# Mutating a nanobody against the RNA-binding protein KhpA

The target is the RNA-binding protein KhpA from Mesoaciditogaceae.

Target sequence, possibly a single domain of the protein: MDLKEPLEFFIKSVSKEPQLVKISEKFEGKKVIYEIFVSEEDIGQIIGKDGRTIKSIDLILRSLKKGEGEFELKVIR

Starting nanobody, numbered sequentially and not by an antibody scheme: QVQLVESGGGVVQAGGSLRLSCAASGSIYRINTMAWYRQAPGNVRRLVAAIRAGDGSTNYEDSVRGRFTISRDNAENTVSLQMNSLKPEDTAIYYCNVDFIIASPRLTYTSWGQGTQVTVSS

Structure prediction before any mutation:
Amino acid sequence: MDLKEPLEFFIKSVSKEPQLVKISEKFEGKKVIYEIFVSEEDIGQIIGKDGRTIKSIDLILRSLKKGEGEFELKVIR
Amino acid sequence: QVQLVESGGGVVQAGGSLRLSCAASGSIYRINTMAWYRQAPGNVRRLVAAIRAGDGSTNYEDSVRGRFTISRDNAENTVSLQMNSLKPEDTAIYYCNVDFIIASPRLTYTSWGQGTQVTVSS
């Protein structure tokens, strides 16, 4: 159910400056918004070409959740 | 690399008007929402007005409703805030905020401007 740790792991894994990665949670009713903070240099890297990197992370996280609850990912600059 | 360029801040007397502008450039992603926030000294940053790119719907903080108008220009990816009947209480740093869709509404990228000072003197 809580995806903060897996998300942080994946974001750090693709970051040049993993020590600057921070994940925050916001709640909108039953939905969790994961706010992803990274260095400015890493924003392009974690999103990836045509959004492919962040889309892959999203897909993996949805598999881990097994349909429990709603969440969204928001990259913060 | 997304760049947000804010303009239009300054010093104005109570009852006066200012128009803030924010131009978004460098993004290949569609804009979802554009907004203005403000932060007075010692306070948290708070939403002033927002406009959705899809249907143009707007949302305003109660204290500015009827005095401020948010608008956007799709062709230039520019959001503006027309501020009329300004009060000393409107004094704050105003920040542009743009929310972009990366691939779907659940995968977004948000950027903030540097802020522009608005000072309303009595």
């Amino acid at each position: 159910m809580d995806l903060k740790e897996p998300l942080e792991f994946f974001i750090k894994s693709v970051s040049k400056e993993p020590q600057l990665v921070k994940i925050s949670e916001k709640f909108e009713g039953k939905k969790v918004i994961y706010e992803i903070f990274v260095s400015e240099e890493d924003i392009g890297q974690i999103i990836g070409k045509d959004g492919r990197t962040i889309k892959s992370i999203d897909l993996i996280l949805r598999s881990l959740k097994k349909g429990e609850g709603e969440f969204e990912l928001k990259v913060i600059r | 690399q997304v760049q947000l360029v804010e303009s239009g801040g300054g010093v104005v007397q109570a009852g006066g008007s200012l128009r803030l502008s924010c131009a978004a450039s460098g993004s290949i992603y569609r804009i979802n929402t554009m907004a203005w926030y403000r932060q007075a000294p010692g306070n948290v940053r708070r939403l002033v007005a927002a406009i959705r790119a899809g249907d143009g719907s707007t949302n305003y903080e109660d204290s500015v409703r009827g005095r401020f108008t948010i608008s956007r220009d799709n062709a230039e990816n520019t959001v503006s805030l027309q501020m009329n009947s300004l009060k000393p209480e409107d004094t704050a740093i105003y920040y542009c905020n743009v929310d972009f869709i990366i691939a779907s509404p659940r995968l977004t990228y948000t950027s903030w401007g540097q802020g522009t000072q608005v000072t309303v003197s009595s």

All structures and effects described here are predictions from a model, and none has been measured.

1. The first round makes two mutations in the nanobody's CDR3, P105→R and R106→K. P105 only grazes target E72. R106 forms a salt bridge with target D58, lies against target E72 and the like-charged R62, and pairs its backbone with target L73. The predicted effect is positive, and this variant becomes the parent sequence, on which further mutations are made. R105 still only grazes E72. K106 gives up the salt bridge but keeps the other neighbours and gains a backbone hydrogen bond with R62, while binder L107 gains contact with target I54. Lysine may sit more comfortably beside R62, although the two mutations cannot be credited separately.

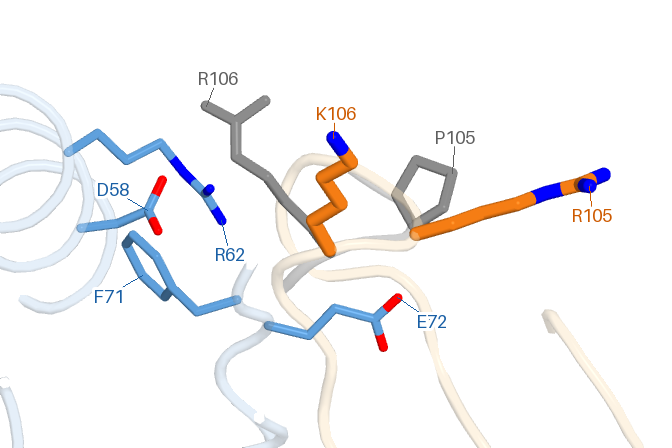
P105→R and R106→K with target D58, R62, F71 and E72; old side chains are gray, new ones orange and target residues blue. Only one of the repeated predictions is pictured each time, with dashes for its possible hydrogen bonds; the text goes by what most predictions agree on, which may be fewer bonds.

2. Next come D99→T and R105→N, both in CDR3. D99 forms a salt bridge with target K74, and R105 brushes target E72. Predicted affinity decreases, so the parent sequence is kept. The model cannot place the variant reliably. Loss of the charge opposite K74 is a plausible cause, but either mutation could contribute.

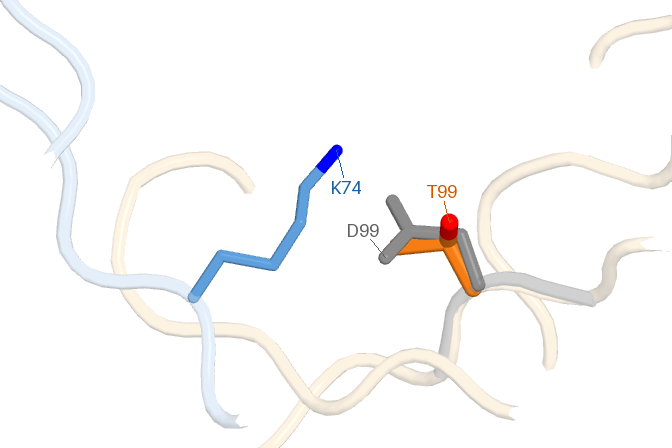
D99→T with target K74.

3. I102→L moves the branch point of a CDR3 side chain that rests on the target's helical residues I47 and I54. The variant is a poorer predicted binder and is set aside. No dependable binding arrangement emerges. Since leucine matches isoleucine in size and is similarly hydrophobic, the result suggests that shape matters here.

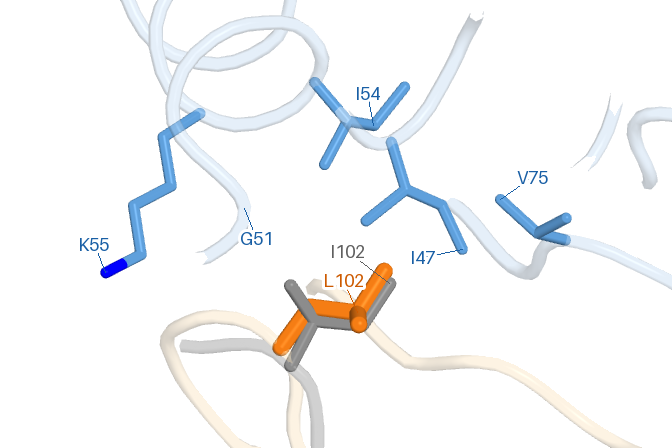
I102→L with target I47, G51, I54, K55 and V75.

4. R105→N is now made alone, replacing an arginine in marginal contact with target E72. By the model, this nanobody is less likely to bind, and R105 stays. Its placement is uncertain, and so slight a contact does not explain the result, though longer-range attraction to acidic target residues may play a part.

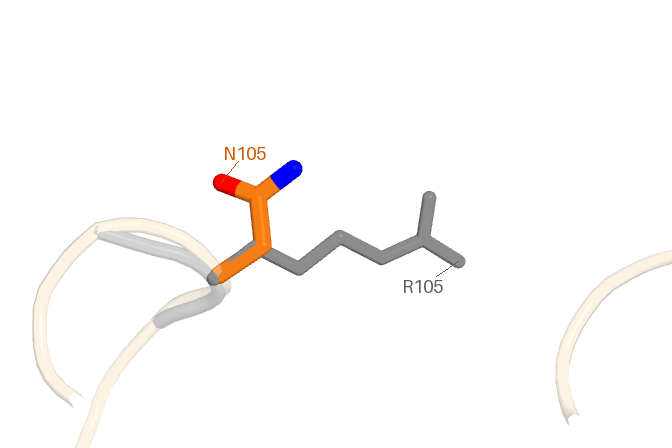
R105→N, with no target residue near enough to be drawn.

5. T110→V exchanges a hydroxyl for a methyl group in CDR3. T110 lies against target K74 and makes main-chain hydrogen bonds with target V75 and R77. Predicted affinity increases greatly, and V110 enters the parent sequence. Valine keeps these interactions and also reaches target I76. It probably succeeds because it retains the β-branched shape that suits an extended strand while offering I76 a wholly nonpolar surface.

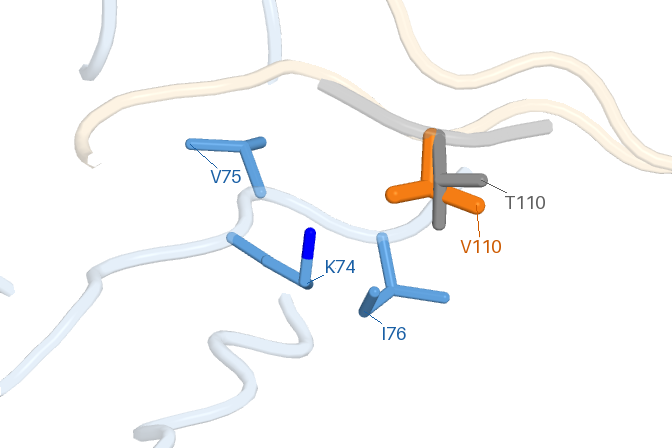
T110→V with target K74, V75 and I76.

6. D99→N puts a neutral amide in place of the carboxylate that pairs with target K74. The result is expected to be a weaker binder and is not kept. N99 has no lasting contact with the target, and a hydrogen bond that binder T108 makes to K74 in the parent sequence also disappears. The aspartate may therefore both attract the lysine and hold it in position for T108.

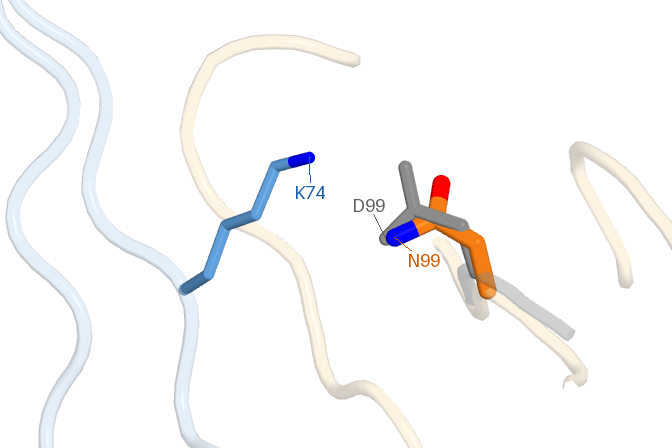
D99→N with target K74.

7. I102→F introduces an aromatic ring where the isoleucine of the current parent sequence touches target I54. The predicted effect is strongly negative, so isoleucine remains. Phenylalanine actually reaches more of the target, touching I47, I54 and V75, and the contacts alone do not account for the loss. As with leucine, the shape may fit poorly despite suitable hydrophobicity.

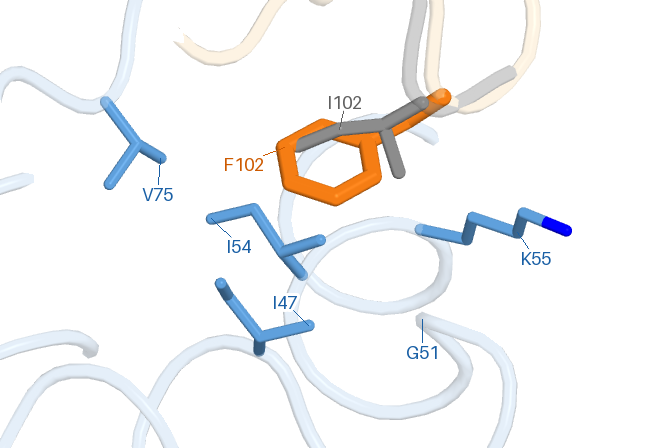
I102→F with target I47, G51, I54, K55 and V75.

8. This round combines D99→N with V110→N. D99 pairs with target K74, while V110 lies against target K74 and I76. The variant is far less likely to bind, by the model, and is discarded. N99 scarcely reaches K74, and binder T108 again loses its hydrogen bond to that lysine. N110 keeps valine's neighbours and backbone bonds. Because the loss is larger than with D99→N alone, a polar amide probably suits the surface of I76 less well than valine does.

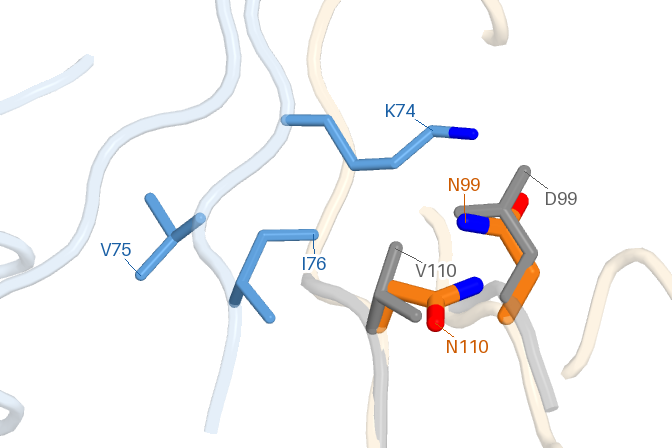
D99→N and V110→N with target K74, V75 and I76.

9. R105→N is paired with T108→E in CDR3. R105 lightly touches target E72, whereas T108 pairs its backbone with target L73 and V75 and hydrogen-bonds to target K74. Predicted affinity decreases sharply, and neither mutation is retained. The model finds no trustworthy arrangement for the complex. Both changes make the loop more negative, which may be unfavorable near E72.

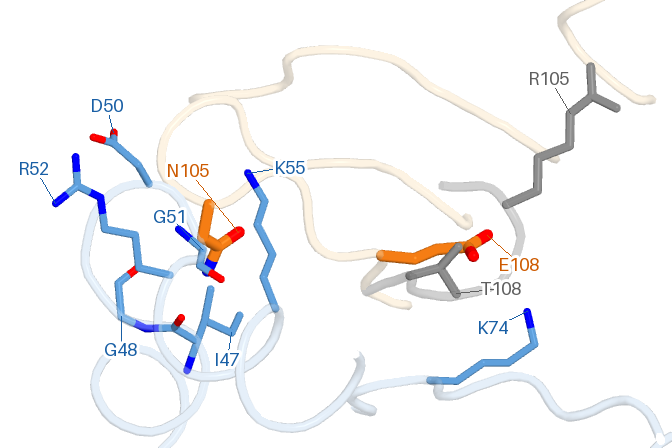
R105→N and T108→E, overlaid on the parent sequence's pose, with target I47, G48, D50, G51, R52, K55 and K74.

10. Y109→W enlarges a CDR3 ring that nestles among target I43, I47, V75 and R77. This gives a much poorer predicted binder, and tyrosine is kept. Tryptophan still touches V75 and R77 but loses the helical residues I43 and I47. The larger ring apparently cannot settle between helix and strand as tyrosine does.

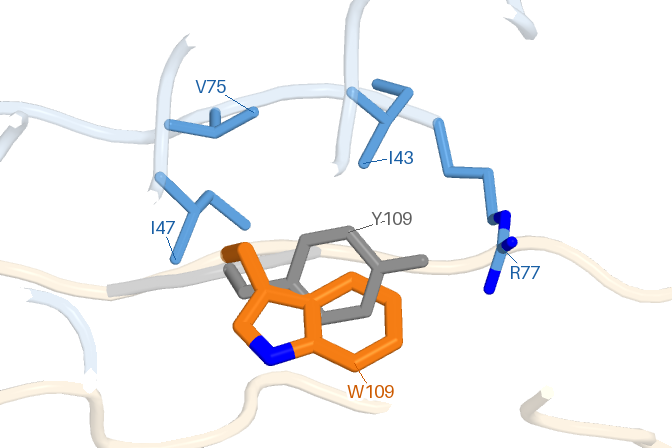
Y109→W with target I43, I47, V75 and R77.

11. L107→A and Y109→F are made together in CDR3. L107 contacts target I54, K55, D58 and L73, and Y109 contacts target I43, I47, V75 and R77. A much weaker binder is expected, so the parent sequence stands. F109 preserves the tyrosine's contacts, but A107 retains only a faint touch on L73. Lost leucine packing is the likelier cause, although a cost from removing the tyrosine hydroxyl cannot be excluded.

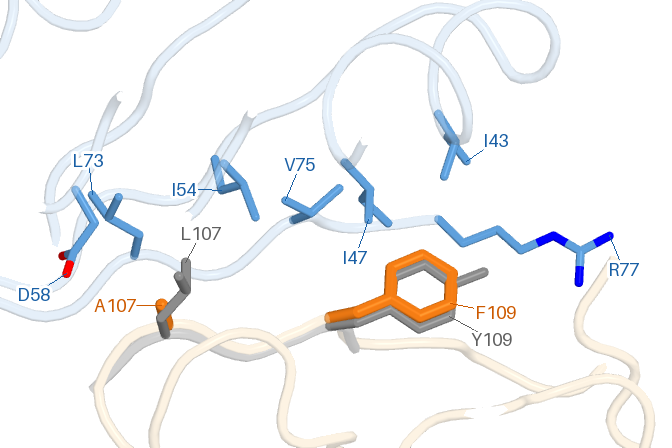
L107→A and Y109→F with target I43, I47, I54, D58, L73, V75 and R77.

12. Here T108→S accompanies Y109→W. T108 hydrogen-bonds with target L73, K74 and V75, and Y109 spans target I43, I47, V75 and R77. The predicted effect is large and negative, and both mutations are dropped. Serine keeps the threonine's bonds, while tryptophan again loses I43. New contacts appear from binder Y29, I102 and S111 to target G51, K55 and R77, respectively, but do not compensate. Given round 10, tryptophan could account for the loss, leaving the effect of serine unknown.

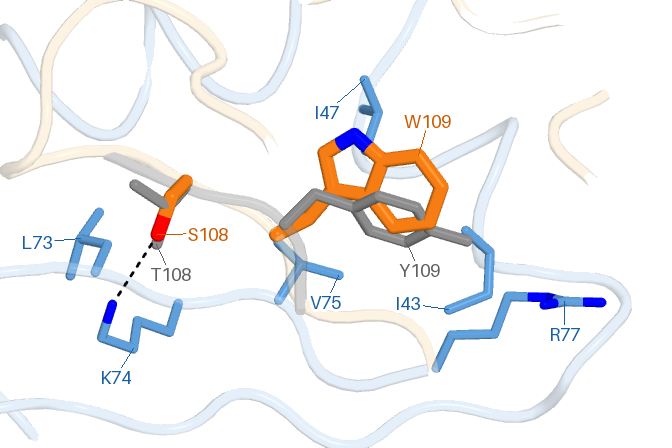
T108→S and Y109→W with target I43, I47, L73, K74, V75 and R77.

13. D99→S and V110→K alter the salt-bridge partner of target K74 and the valine that touches target K74 and I76. By the model, binding becomes much less likely, and the parent sequence is unchanged. The complex is too uncertain for its contacts to be read. Removing a negative charge and adding a positive one near K74 could turn attraction into repulsion.

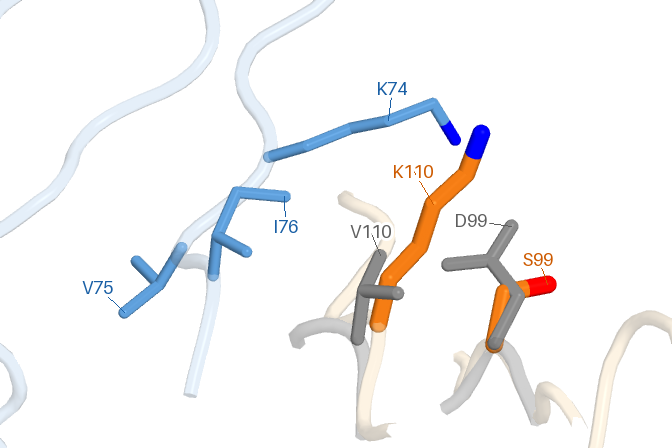
D99→S and V110→K, overlaid on the parent sequence's pose, with target K74, V75 and I76.

14. I102→R replaces the isoleucine resting on target I54 with a long, charged side chain. Predicted affinity decreases steeply, and the mutation is rejected. The model offers no reliable placement, but arginine is presumably ill suited to a hydrophobic patch bordered by the target's positive K55.

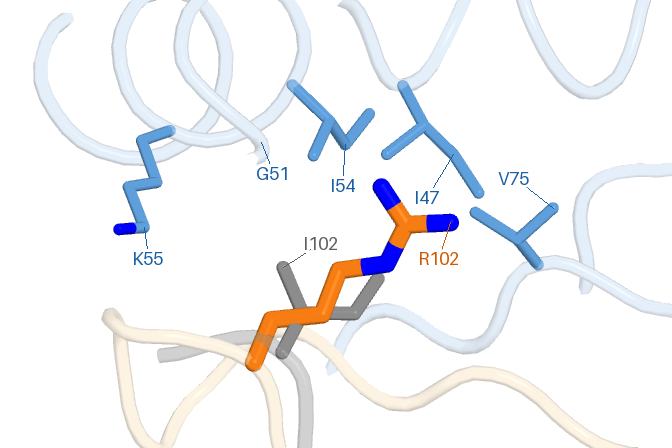
I102→R, overlaid on the parent sequence's pose, with target I47, G51, I54, K55 and V75.

15. T108→E is made alone, at the threonine that bonds to target K74 and to the backbone of target L73 and V75. The variant is a far poorer predicted binder, so T108 stays. No convincing complex is found. Glutamate might seem a natural partner for K74, but it may be repelled by target E72 or support the paired strand less well than threonine. This mutation alone could explain the size of the loss in round 9.

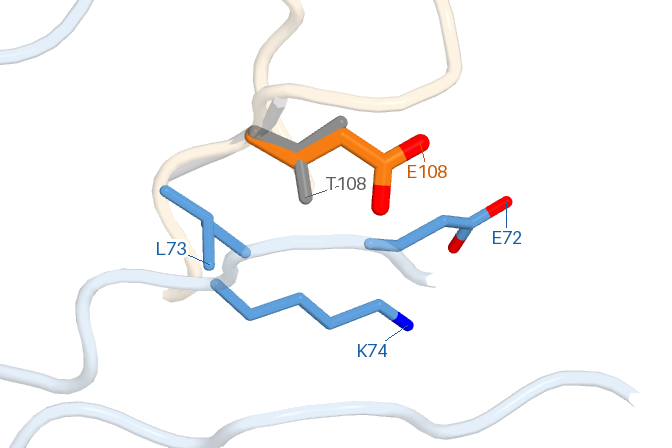
T108→E with target E72, L73 and K74.

16. S111→N lengthens a polar CDR3 side chain that only just reaches target R77. The nanobody is expected to be a stronger binder, and N111 joins the parent sequence. Asparagine lies against R77 and hydrogen-bonds to it, and binder I102 gains contact with target K55. The extra reach of the amide probably turns a glancing contact into a useful one.

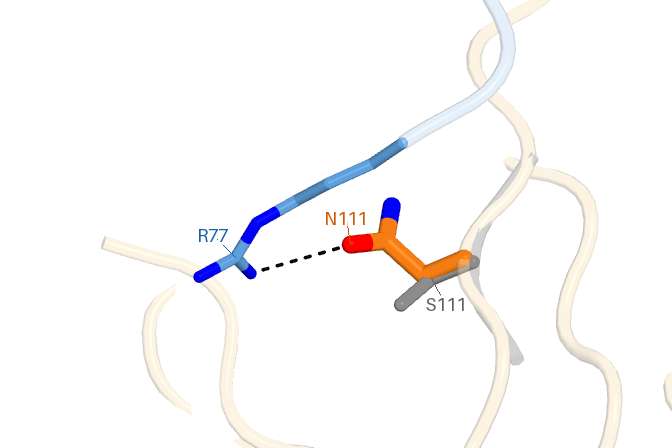
S111→N with target R77.

17. In CDR1, Y29→F removes the hydroxyl from a tyrosine that, in the current parent sequence, hydrogen-bonds to the backbone of target G51. The predicted effect is strongly negative, and Y29 is retained. The model no longer settles on a binding arrangement. Since the ring is otherwise unchanged, the hydroxyl's bond to this target loop appears to matter.

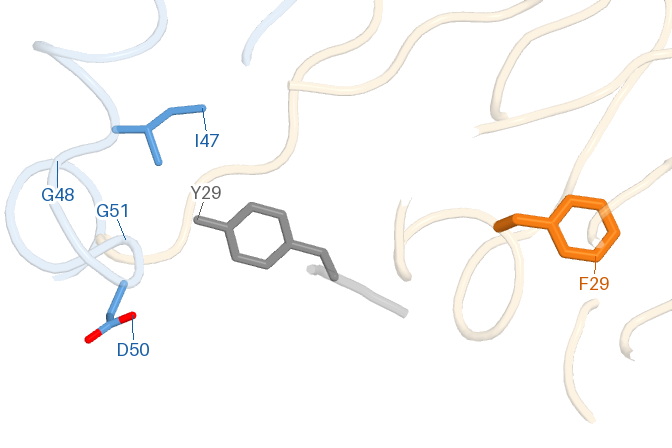
Y29→F, overlaid on the parent sequence's pose, with target I47, G48, D50 and G51.

18. Y29→T substitutes a short, hydroxyl-bearing side chain for the same tyrosine bonded to target G51. Predicted affinity decreases, and the parent sequence is kept. Threonine makes no persistent contact with the target, probably because its hydroxyl cannot reach the loop. The contacts do not explain why it costs less than phenylalanine.

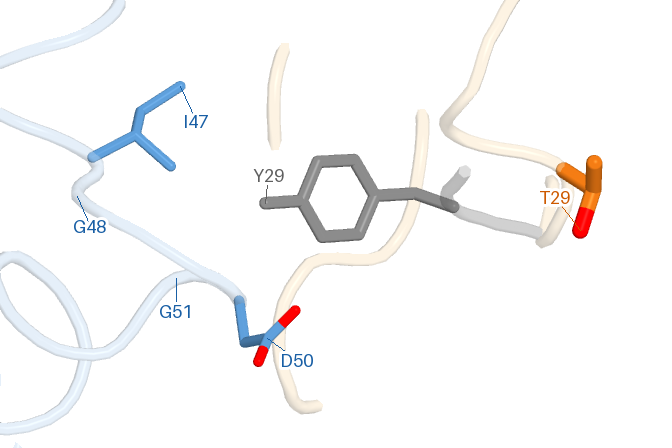
Y29→T with target I47, G48, D50 and G51.

19. D99→T, now made alone, replaces the aspartate that forms the salt bridge with target K74. A weaker binder is expected, so D99 remains. Threonine has no stable target contact, and binder T108 loses its hydrogen bond to K74. Asparagine behaves the same way in round 6, which points to the negative charge as the important feature.

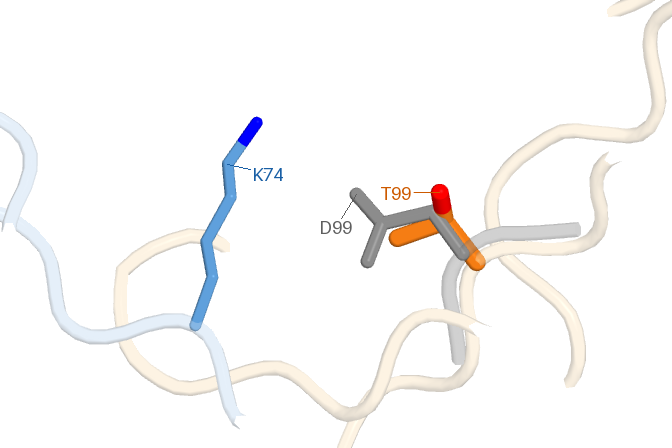
D99→T with target K74.

The best design overall comes from round 16 and carries P105→R, R106→K, T110→V and S111→N. It is a far better predicted binder than the starting nanobody, and its interface is modelled with confidence.

Final sequence: QVQLVESGGGVVQAGGSLRLSCAASGSIYRINTMAWYRQAPGNVRRLVAAIRAGDGSTNYEDSVRGRFTISRDNAENTVSLQMNSLKPEDTAIYYCNVDFIIASRKLTYVNWGQGTQVTVSS

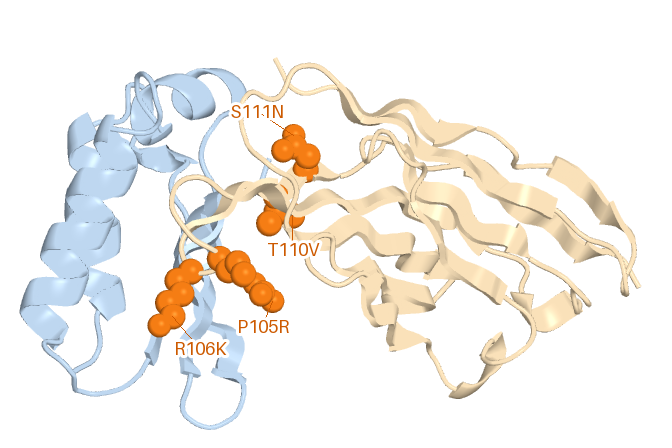
The final complex, with the target in pale blue, the nanobody in pale orange and the side chains that differ from the start as orange spheres.

The predictions favor a binder whose CDR3 runs alongside the target's last strand, with binder positions 106, 108 and 110 making backbone hydrogen bonds to target L73, V75 and R77. Along this stretch, they favor a nonpolar, β-branched valine at 110 against target I76 and an asparagine at 111 that reaches R77. Target K74 is best served by a negative charge at binder 99, together with a small hydroxyl-bearing residue at 108. Binder R105 and K106 are favored as a pair near target R62 and E72.

On the target's helices, the predictions favor hydrophobic side chains of a particular shape: isoleucine at binder 102 against I47 and I54, tyrosine at 109 reaching I43 and I47, and probably leucine at 107 between I54 and the strand residue L73. Binder position 29 seems to need both the length and the hydroxyl of tyrosine to bond to target G51. Binder V2 and A103 also touch the target, at R77 and K55 respectively, but are untested.

The changes to avoid, by the model, are a neutral residue at binder 99, leucine, phenylalanine or arginine at 102, asparagine at 105, glutamate at 108, tryptophan at 109, and phenylalanine or threonine at 29. Alanine at 107 and asparagine or lysine at 110 also look unfavorable, though each appears only alongside another mutation.